A tyrosine flanked by an arginine and a leucine on one helical face marked the binding site on damage-inducible protein DinB from Bacteroidota. From there the site ran across a largely nonpolar surface to the protein's N-terminus.

Target sequence: MLQDLFSYNQDSNQRLIQAFIENRDQVTPKSIELMSHIINAHHIWNARIGQHKPDFGVWHIHNISDFLALDTSNHENTGIILDQSNLESVLEYKNSRGQFFQNKVSDILFHIINHSTYHRGQIAYDFRLNGVEPIVSDFIFYKR

Starting minibinder, 63 residues: NISGLSEDQRMLIYLFMEQMQNYFQMYMDAKEKGEEKEAKVAFELFMEIGQEFMEMYEEMLKQ

Predicted starting complex, target first:
Amino acid sequence: MLQDLFSYNQDSNQRLIQAFIENRDQVTPKSIELMSHIINAHHIWNARIGQHKPDFGVWHIHNISDFLALDTSNHENTGIILDQSNLESVLEYKNSRGQFFQNKVSDILFHIINHSTYHRGQIAYDFRLNGVEPIVSDFIFYKR
Amino acid sequence: NISGLSEDQRMLIYLFMEQMQNYFQMYMDAKEKGEEKEAKVAFELFMEIGQEFMEMYEEMLKQ
Repeated sequence: MLQDLFSYNQDSNQRLIQAFIENRDQVTPKSIELMSHIINAHHIWNARIGQHKPDFGVWHIHNISDFLALDTSNHENTGIILDQSNLESVLEYKNSRGQFFQNKVSDILFHIINHSTYHRGQIAYDFRLNGVEPIVSDFIFYKR
Repeated sequence: NISGLSEDQRMLIYLFMEQMQNYFQMYMDAKEKGEEKEAKVAFELFMEIGQEFMEMYEEMLKQ
């Protein structure tokens, strides 16, 4: 069910990461921050589902050269979650203020995709304003 | 029309519609502030994602 959506998400991220690599002299600090944020949030949610401590905070700034490896690792870890977890189970967790939350694992996984999609849109907007031509992705799920 | 779509297809529709709404809101905000370049870029992206949505949706209905 979610596997096809995460394949689309990975393809979308990797096309955007390629645009960062090809245009590193033109991309803005804002876009680098937004791409880092996509990567960090995905990592943190994967870590919460797997009951591990995340490696970095949600606003940590990564180098462009690290984006692809980090995104690949995120999608590999999500793949393990999709293969080995009960997606209908409820995850209980606390935020940094000690507040308790409960969410179904499948809903958290969709949130990762929705969050990434939202911020990819902000990056596309920033790229267009600054003359950076994004690599247009095809629809993974459809023929042309 | 919508009947018979898989859950993955419905989720993808939601993602595209939310992105269209976000660009349209960015357009409206920029226009209210008199930011003409920003408004133009937001509207162009709104139209582009809308066209991608329509192409995707038409493919879904061919089932």

The binder's first helix reached from target Met1 to that tyrosine, Tyr125, while its second passed over target Leu129, Arg128 and Phe139. All structures and effects on binding described here were computed, and none was tested by experiment.

The first mutant, Met11Leu, was predicted to be favorable for binding and became the running best. Leucine in the first helix lay against target Leu5 and Phe110, as methionine had. Nearby, binder Asp8 gained a hydrogen bond to the backbone of target Leu2, and binder Phe16 met target Tyr8. The shorter, branched side chain may have let the helix settle more snugly.

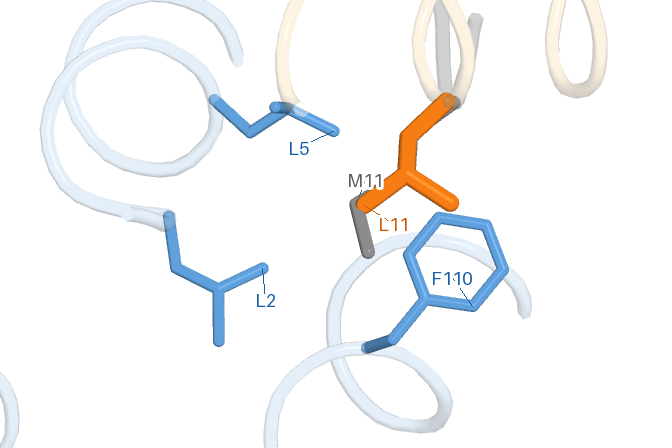
Met11Leu beside target Leu2, Leu5 and Phe110, with the old side chain gray, the new one orange and target residues blue. Each close-up shows one of several predicted models, with close polar atoms joined by dashes; the description keeps to bonds found in a majority of the models.

Phe16Tyr likely left complex formation unaffected, according to the models, and was not kept. Phenylalanine had touched target Tyr8, whereas tyrosine found no lasting partner, suggesting that this contact contributed little.

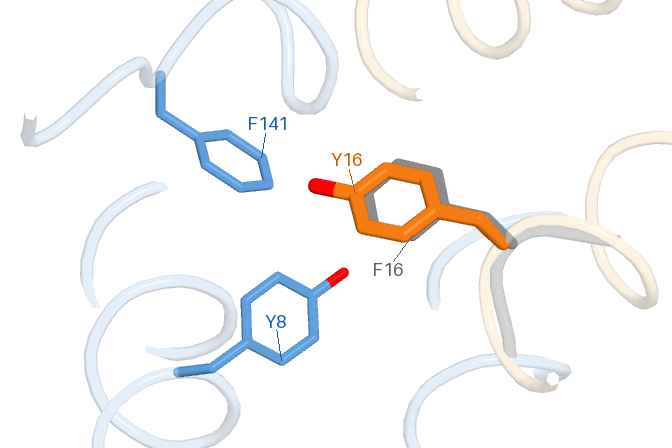
Phe16Tyr with target Tyr8 and Phe141.

Introduced into the running best, Gln19Tyr/Val41Ser/Gln51Trp produced a large predicted loss in binding. Binder Gln19 had hydrogen-bonded to the backbone of target Thr117, Val41 had covered target Tyr125, Arg128 and Leu129, and Gln51 had no stable contact. The mutant could not be placed reliably, so a lost hydrogen bond and reduced nonpolar cover remained only possible causes.

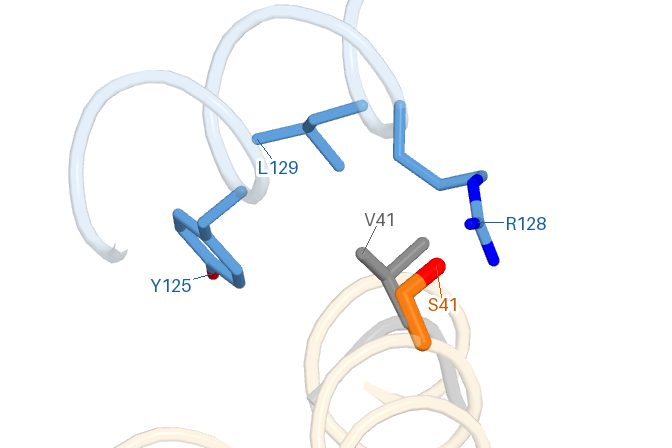
Val41Ser laid onto the earlier design's pose, with target Tyr125, Arg128 and Leu129.

Against the target, the modeled Tyr14Phe form performed on a par with the running best, and tyrosine stayed. Either ring rested on target Phe110, so the hydroxyl appeared dispensable.

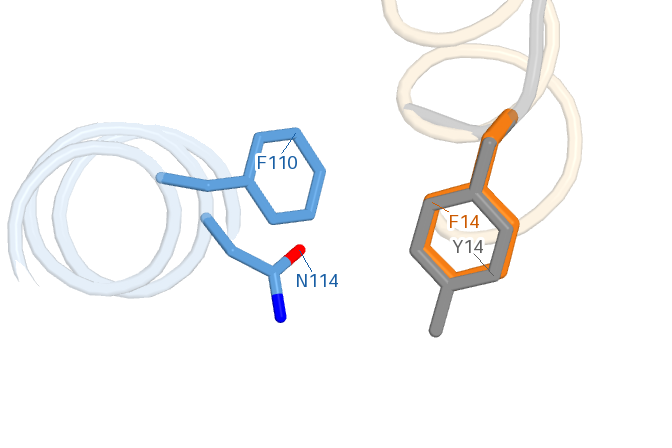
Tyr14Phe with target Phe110 and Asn114.

Predicted binding after Asp8Trp/Glu38Asn/Glu48Trp was greatly reduced. Binder Trp8 touched target Met1, Asp4 and Leu5 but lacked aspartate's backbone hydrogen bond, and Trp48 gave up the salt bridge to target Arg128 without finding another partner. Binder Asn38 stayed on target Leu129 and added a hydrogen bond to target Tyr125. Losing the carboxylate interactions plausibly outweighed that addition, although no edit was isolated.

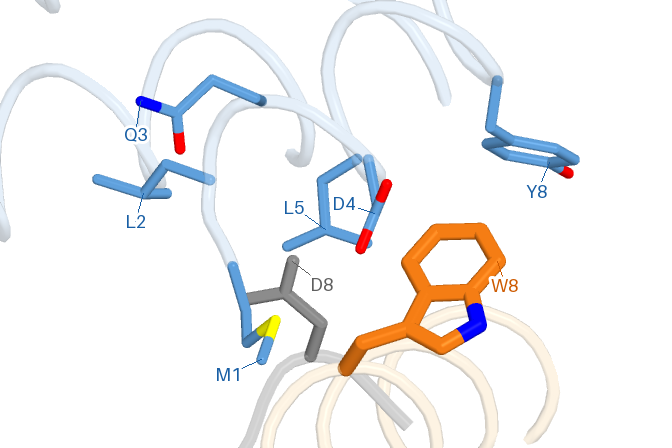
Asp8Trp with target Met1 through Leu5 and Tyr8.

Met26Trp/Glu52Tyr/Phe53Met was expected to weaken the complex severely. Binder Met26 had leaned on target Tyr125, Glu52 had only grazed target Ile140, and Phe53 had made no consistent contact. No dependable arrangement emerged for the mutant. Tryptophan may have crowded the target tyrosine, or the other edits may have disturbed the binder's own packing.

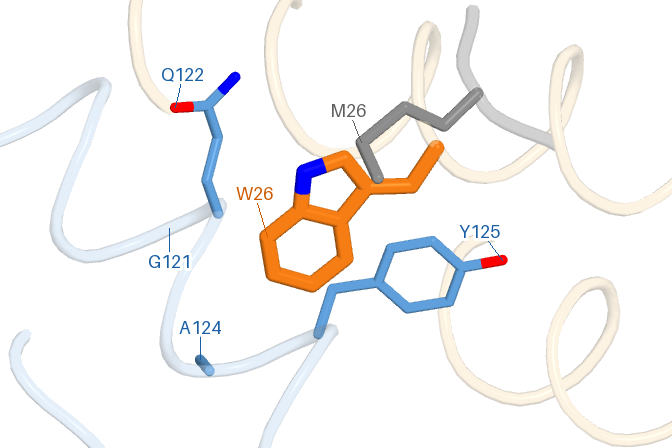
Met26Trp with target Gly121, Gln122, Ala124 and Tyr125.

The computed effect of Leu12Phe was favorable for binding, and this mutant became the running best. Leucine had reached only target Tyr8, but phenylalanine spanned target Asp4, Leu5, Tyr8 and Phe139. The broad ring seemed to fill the space between the target's N-terminal helix and Phe139. Elsewhere, binder Leu15 gained contact with target Thr117, and binder Leu45 with target Ala124 and Arg128.

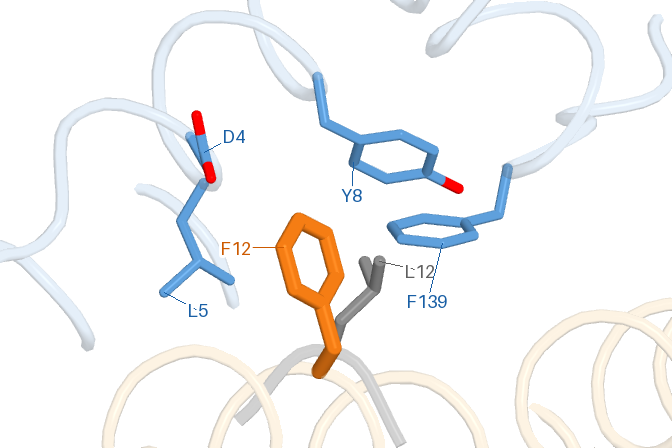
Leu12Phe with target Asp4, Leu5, Tyr8 and Phe139.

Asp8Ile likely disfavored complex formation, as modeled, and was dropped. Isoleucine lay against target Met1, Asp4 and Leu5 and removed a negative charge near that aspartate, but its side chain could not hydrogen-bond to the backbone of target Leu2. Binder Gln19 also lost its bond to target Thr117, and binder Leu15 its contact with target Asn114. A polar anchor apparently mattered more here than relief of charge repulsion.

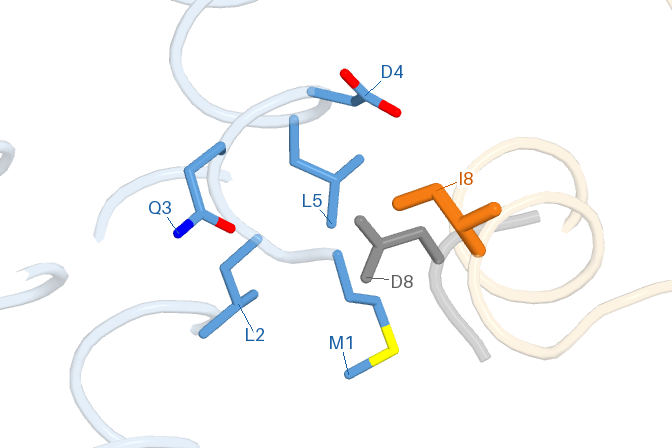
Asp8Ile with target Met1 through Leu5.

Placed in the running best, Glu38His produced no net change in predicted binding and was not retained. Both side chains lay on target Tyr125 and Leu129, a contact that seemed not to require a negative charge.

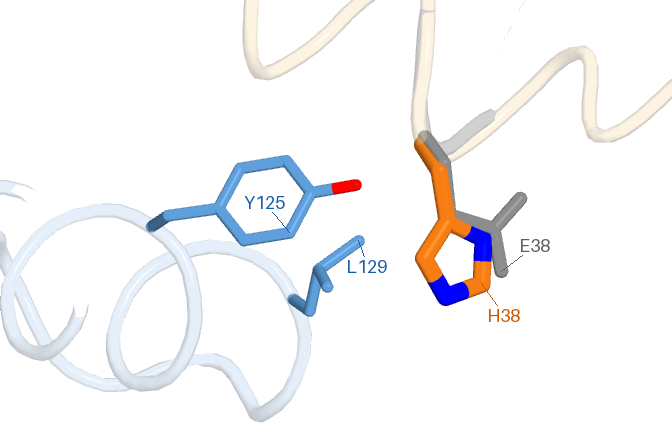
Glu38His with target Tyr125 and Leu129.

The Glu44Gln form was computed to perform about as well as the running best, which stood. A salt bridge to target Arg128 dwindled to a glancing touch. Exposed ion pairs often contribute little, and binder Glu48 remained available to pair with the same arginine.

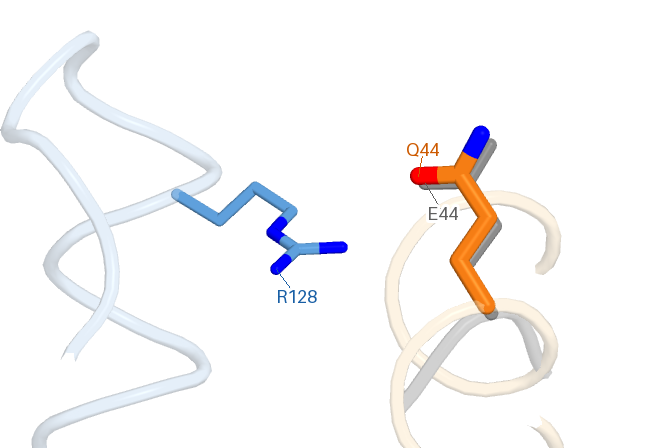
Glu44Gln with target Arg128.

Modeled binding after Asp8Glu/Asn22Gln/Met60Phe improved, and all three edits were carried forward. Binder Glu8 hydrogen-bonded to the backbone of target Gln3, Asp4 and Leu5 instead of Leu2; the first turn of a helix offers free amide groups that suit a carboxylate. Binder Gln22 kept the contact with target Tyr118 and added a bond to its backbone. Binder Phe60 reached target Phe139, where methionine had found no regular partner. This mutant alone could not apportion the gain.

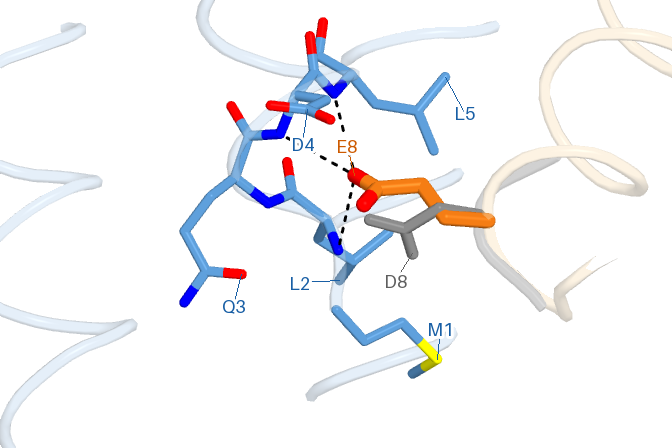
Asp8Glu with target Met1 through Leu5.

Glu7Val/Glu38Asn/Glu52Val was expected to leave the complex about as stable, and was not adopted. Binder Val7 largely withdrew from target Met1, while Asn38 gained a hydrogen bond to target Tyr125. Binder Val52 still touched target Phe139 but lost glutamate's backbone bonds to target Asp138 and Phe139, along with its like-charge approach to Asp138. Gains and losses may have canceled, or each may have been small.

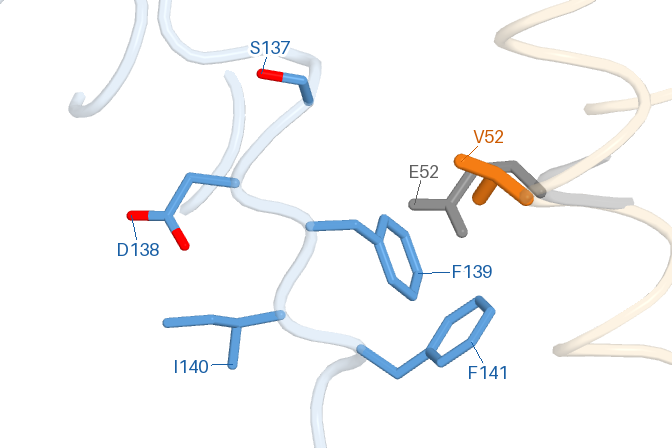
Glu52Val with target Ser137 through Phe141.

For Leu45Glu, the predicted effect was strongly unfavorable for binding. Leucine in the second helix had nestled against target Ala124, Tyr125 and Arg128; with glutamate, the binder had no well-defined position. Burying a carboxylate on this patch probably cost more than the nearby arginine could repay.

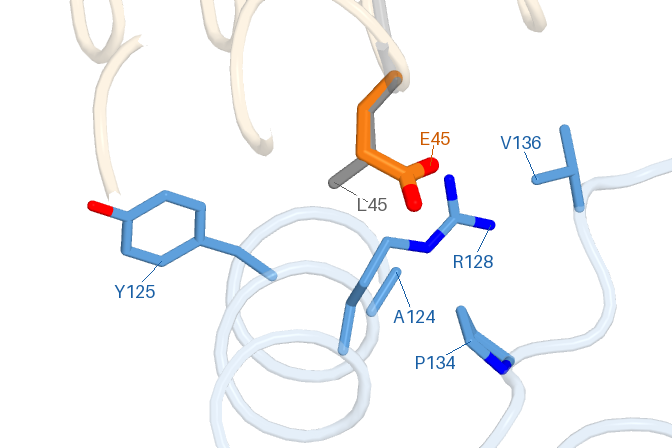
Leu45Glu laid onto the earlier design's pose, with target Ala124, Tyr125, Arg128 and Val136.

Gln22Asn/Ala42Met/Leu45Lys was computed to disfavor complex formation heavily, and yielded no trustworthy bound structure. The edits shortened the side chain bonded to target Tyr118, enlarged a small one facing target Tyr125, and again put a charge at binder position 45. The result fitted a need for nonpolar packing there, although crowding by methionine could also have contributed.

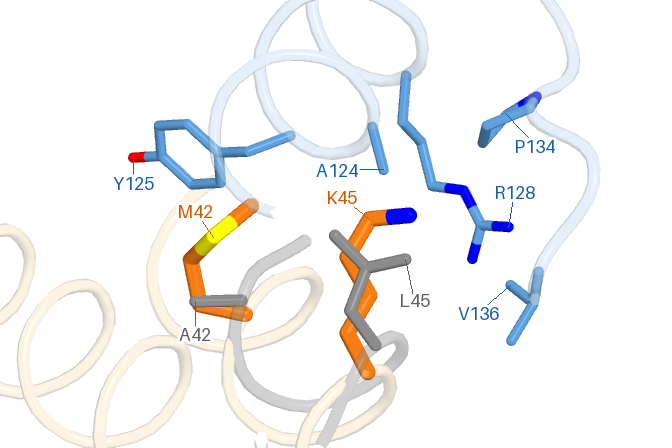
Leu45Lys and Ala42Met laid onto the earlier design's pose, with target Ala124, Tyr125 and Arg128.

Introduced into the running best, Lys37Asn/Leu45Gln/Met56Leu brought a large loss in predicted binding. Binder Lys37 had hydrogen-bonded to the backbone of target Leu129, and Met56 had lain on target Phe139; the new contacts could not be established. Even an uncharged polar residue may have been a poor substitute for binder Leu45, but the accompanying edits left that open.

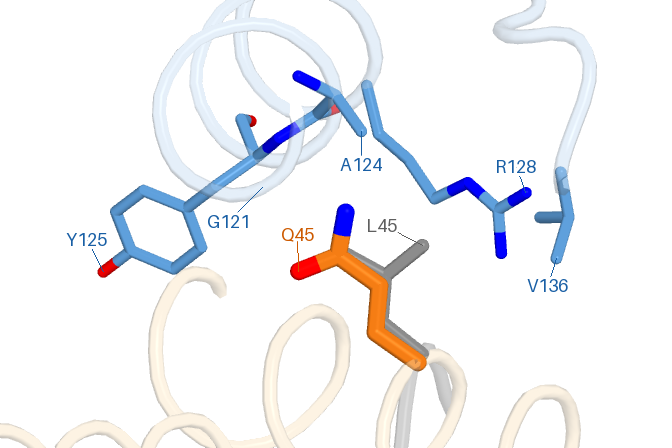
Leu45Gln laid onto the earlier design's pose, with target Gly121, Ala124, Tyr125 and Arg128.

Against the target, the modeled Phe60Asn form performed far worse than the running best. Asparagine left target Phe139 and merely brushed target Ile140. Binder Glu8 also lost contact with target Met1 and Leu2 and its bond to target Gln3. New contacts, including binder Phe16 on target Phe139, did not compensate. Since methionine had been tolerated earlier, the penalty may have reflected a small polar group in a nonpolar setting as well as the missing ring.

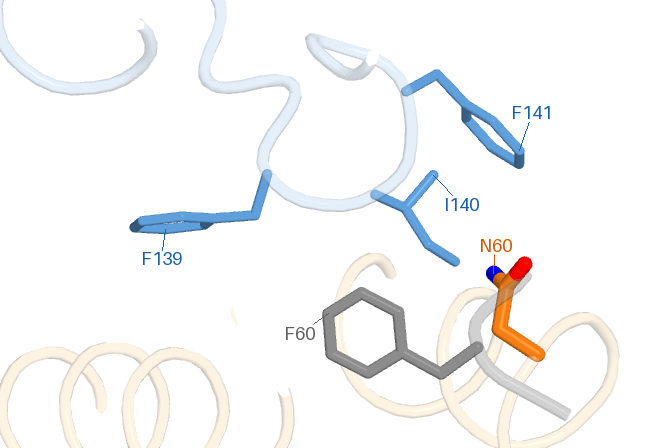
Phe60Asn with target Phe139, Ile140 and Phe141.

Computed binding after Phe12Trp/Phe16Tyr/Met26Ile fell sharply. Binder Trp12 kept target Leu5, Tyr8 and Phe139 but lost Asp4. Binder Tyr16 moved from target Tyr8 to Phe139, bonding to its backbone, while binder Ile26 stayed on target Tyr125. Binder Glu8 lost its bonds to target Gln3 and Asp4. The larger rings may have displaced the first helix, though no single edit could be blamed.

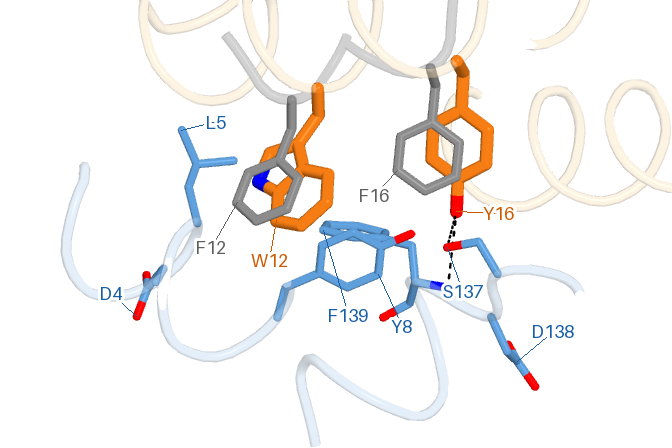
Phe12Trp and Phe16Tyr with target Asp4, Leu5, Tyr8 and Phe139.

Glu8Asp was expected to leave the strength of the complex essentially unchanged, and glutamate stayed. Aspartate returned to the backbone of target Leu2, giving up the bonds to target Gln3, Asp4 and Leu5. Either carboxylate thus seemed sufficient, suggesting that the earlier joint gain owed more to Asn22Gln, Met60Phe or both.

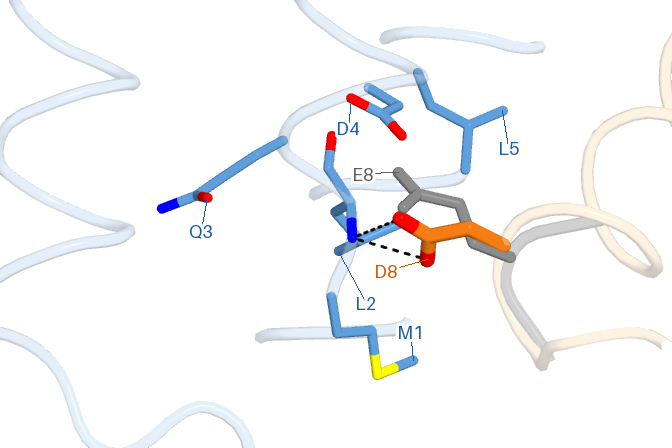
Glu8Asp with target Met1 through Leu5.

The best design overall carried Asp8Glu/Met11Leu/Leu12Phe/Asn22Gln/Met60Phe. It was predicted to bind far better than the starting design, and its interface was modeled with confidence.

Final sequence: NISGLSEEQRLFIYLFMEQMQQYFQMYMDAKEKGEEKEAKVAFELFMEIGQEFMEMYEEFLKQ

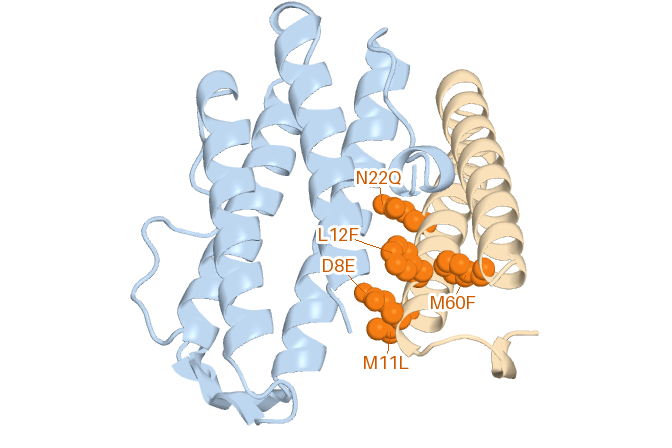
The final complex, with the target pale blue, the binder pale orange and side chains that differ from the start as orange spheres.

The predictions favored a nonpolar binder face secured by hydrogen bonds to the target's backbone. On the first helix, this meant aspartate or glutamate at position 8 for the target's N-terminus, leucine at 11 against target Leu5 and Phe110, and phenylalanine at 12 reaching target Tyr8 and Phe139. On the second, it meant leucine at 45 beside target Tyr125 and a large nonpolar residue at 60, phenylalanine in the best design. Binder Gln19, Gln22, Met26, Val41, Ala42 and Glu48 also lined the interface, but were changed only in combination.

The models tolerated the single edits tried at binder positions 14, 16, 38 and 44. They argued against a nonpolar replacement for the carboxylate at 8, charged or polar residues at 45, a small polar residue at 60 and, less certainly, tryptophan at 12, 26 or 48.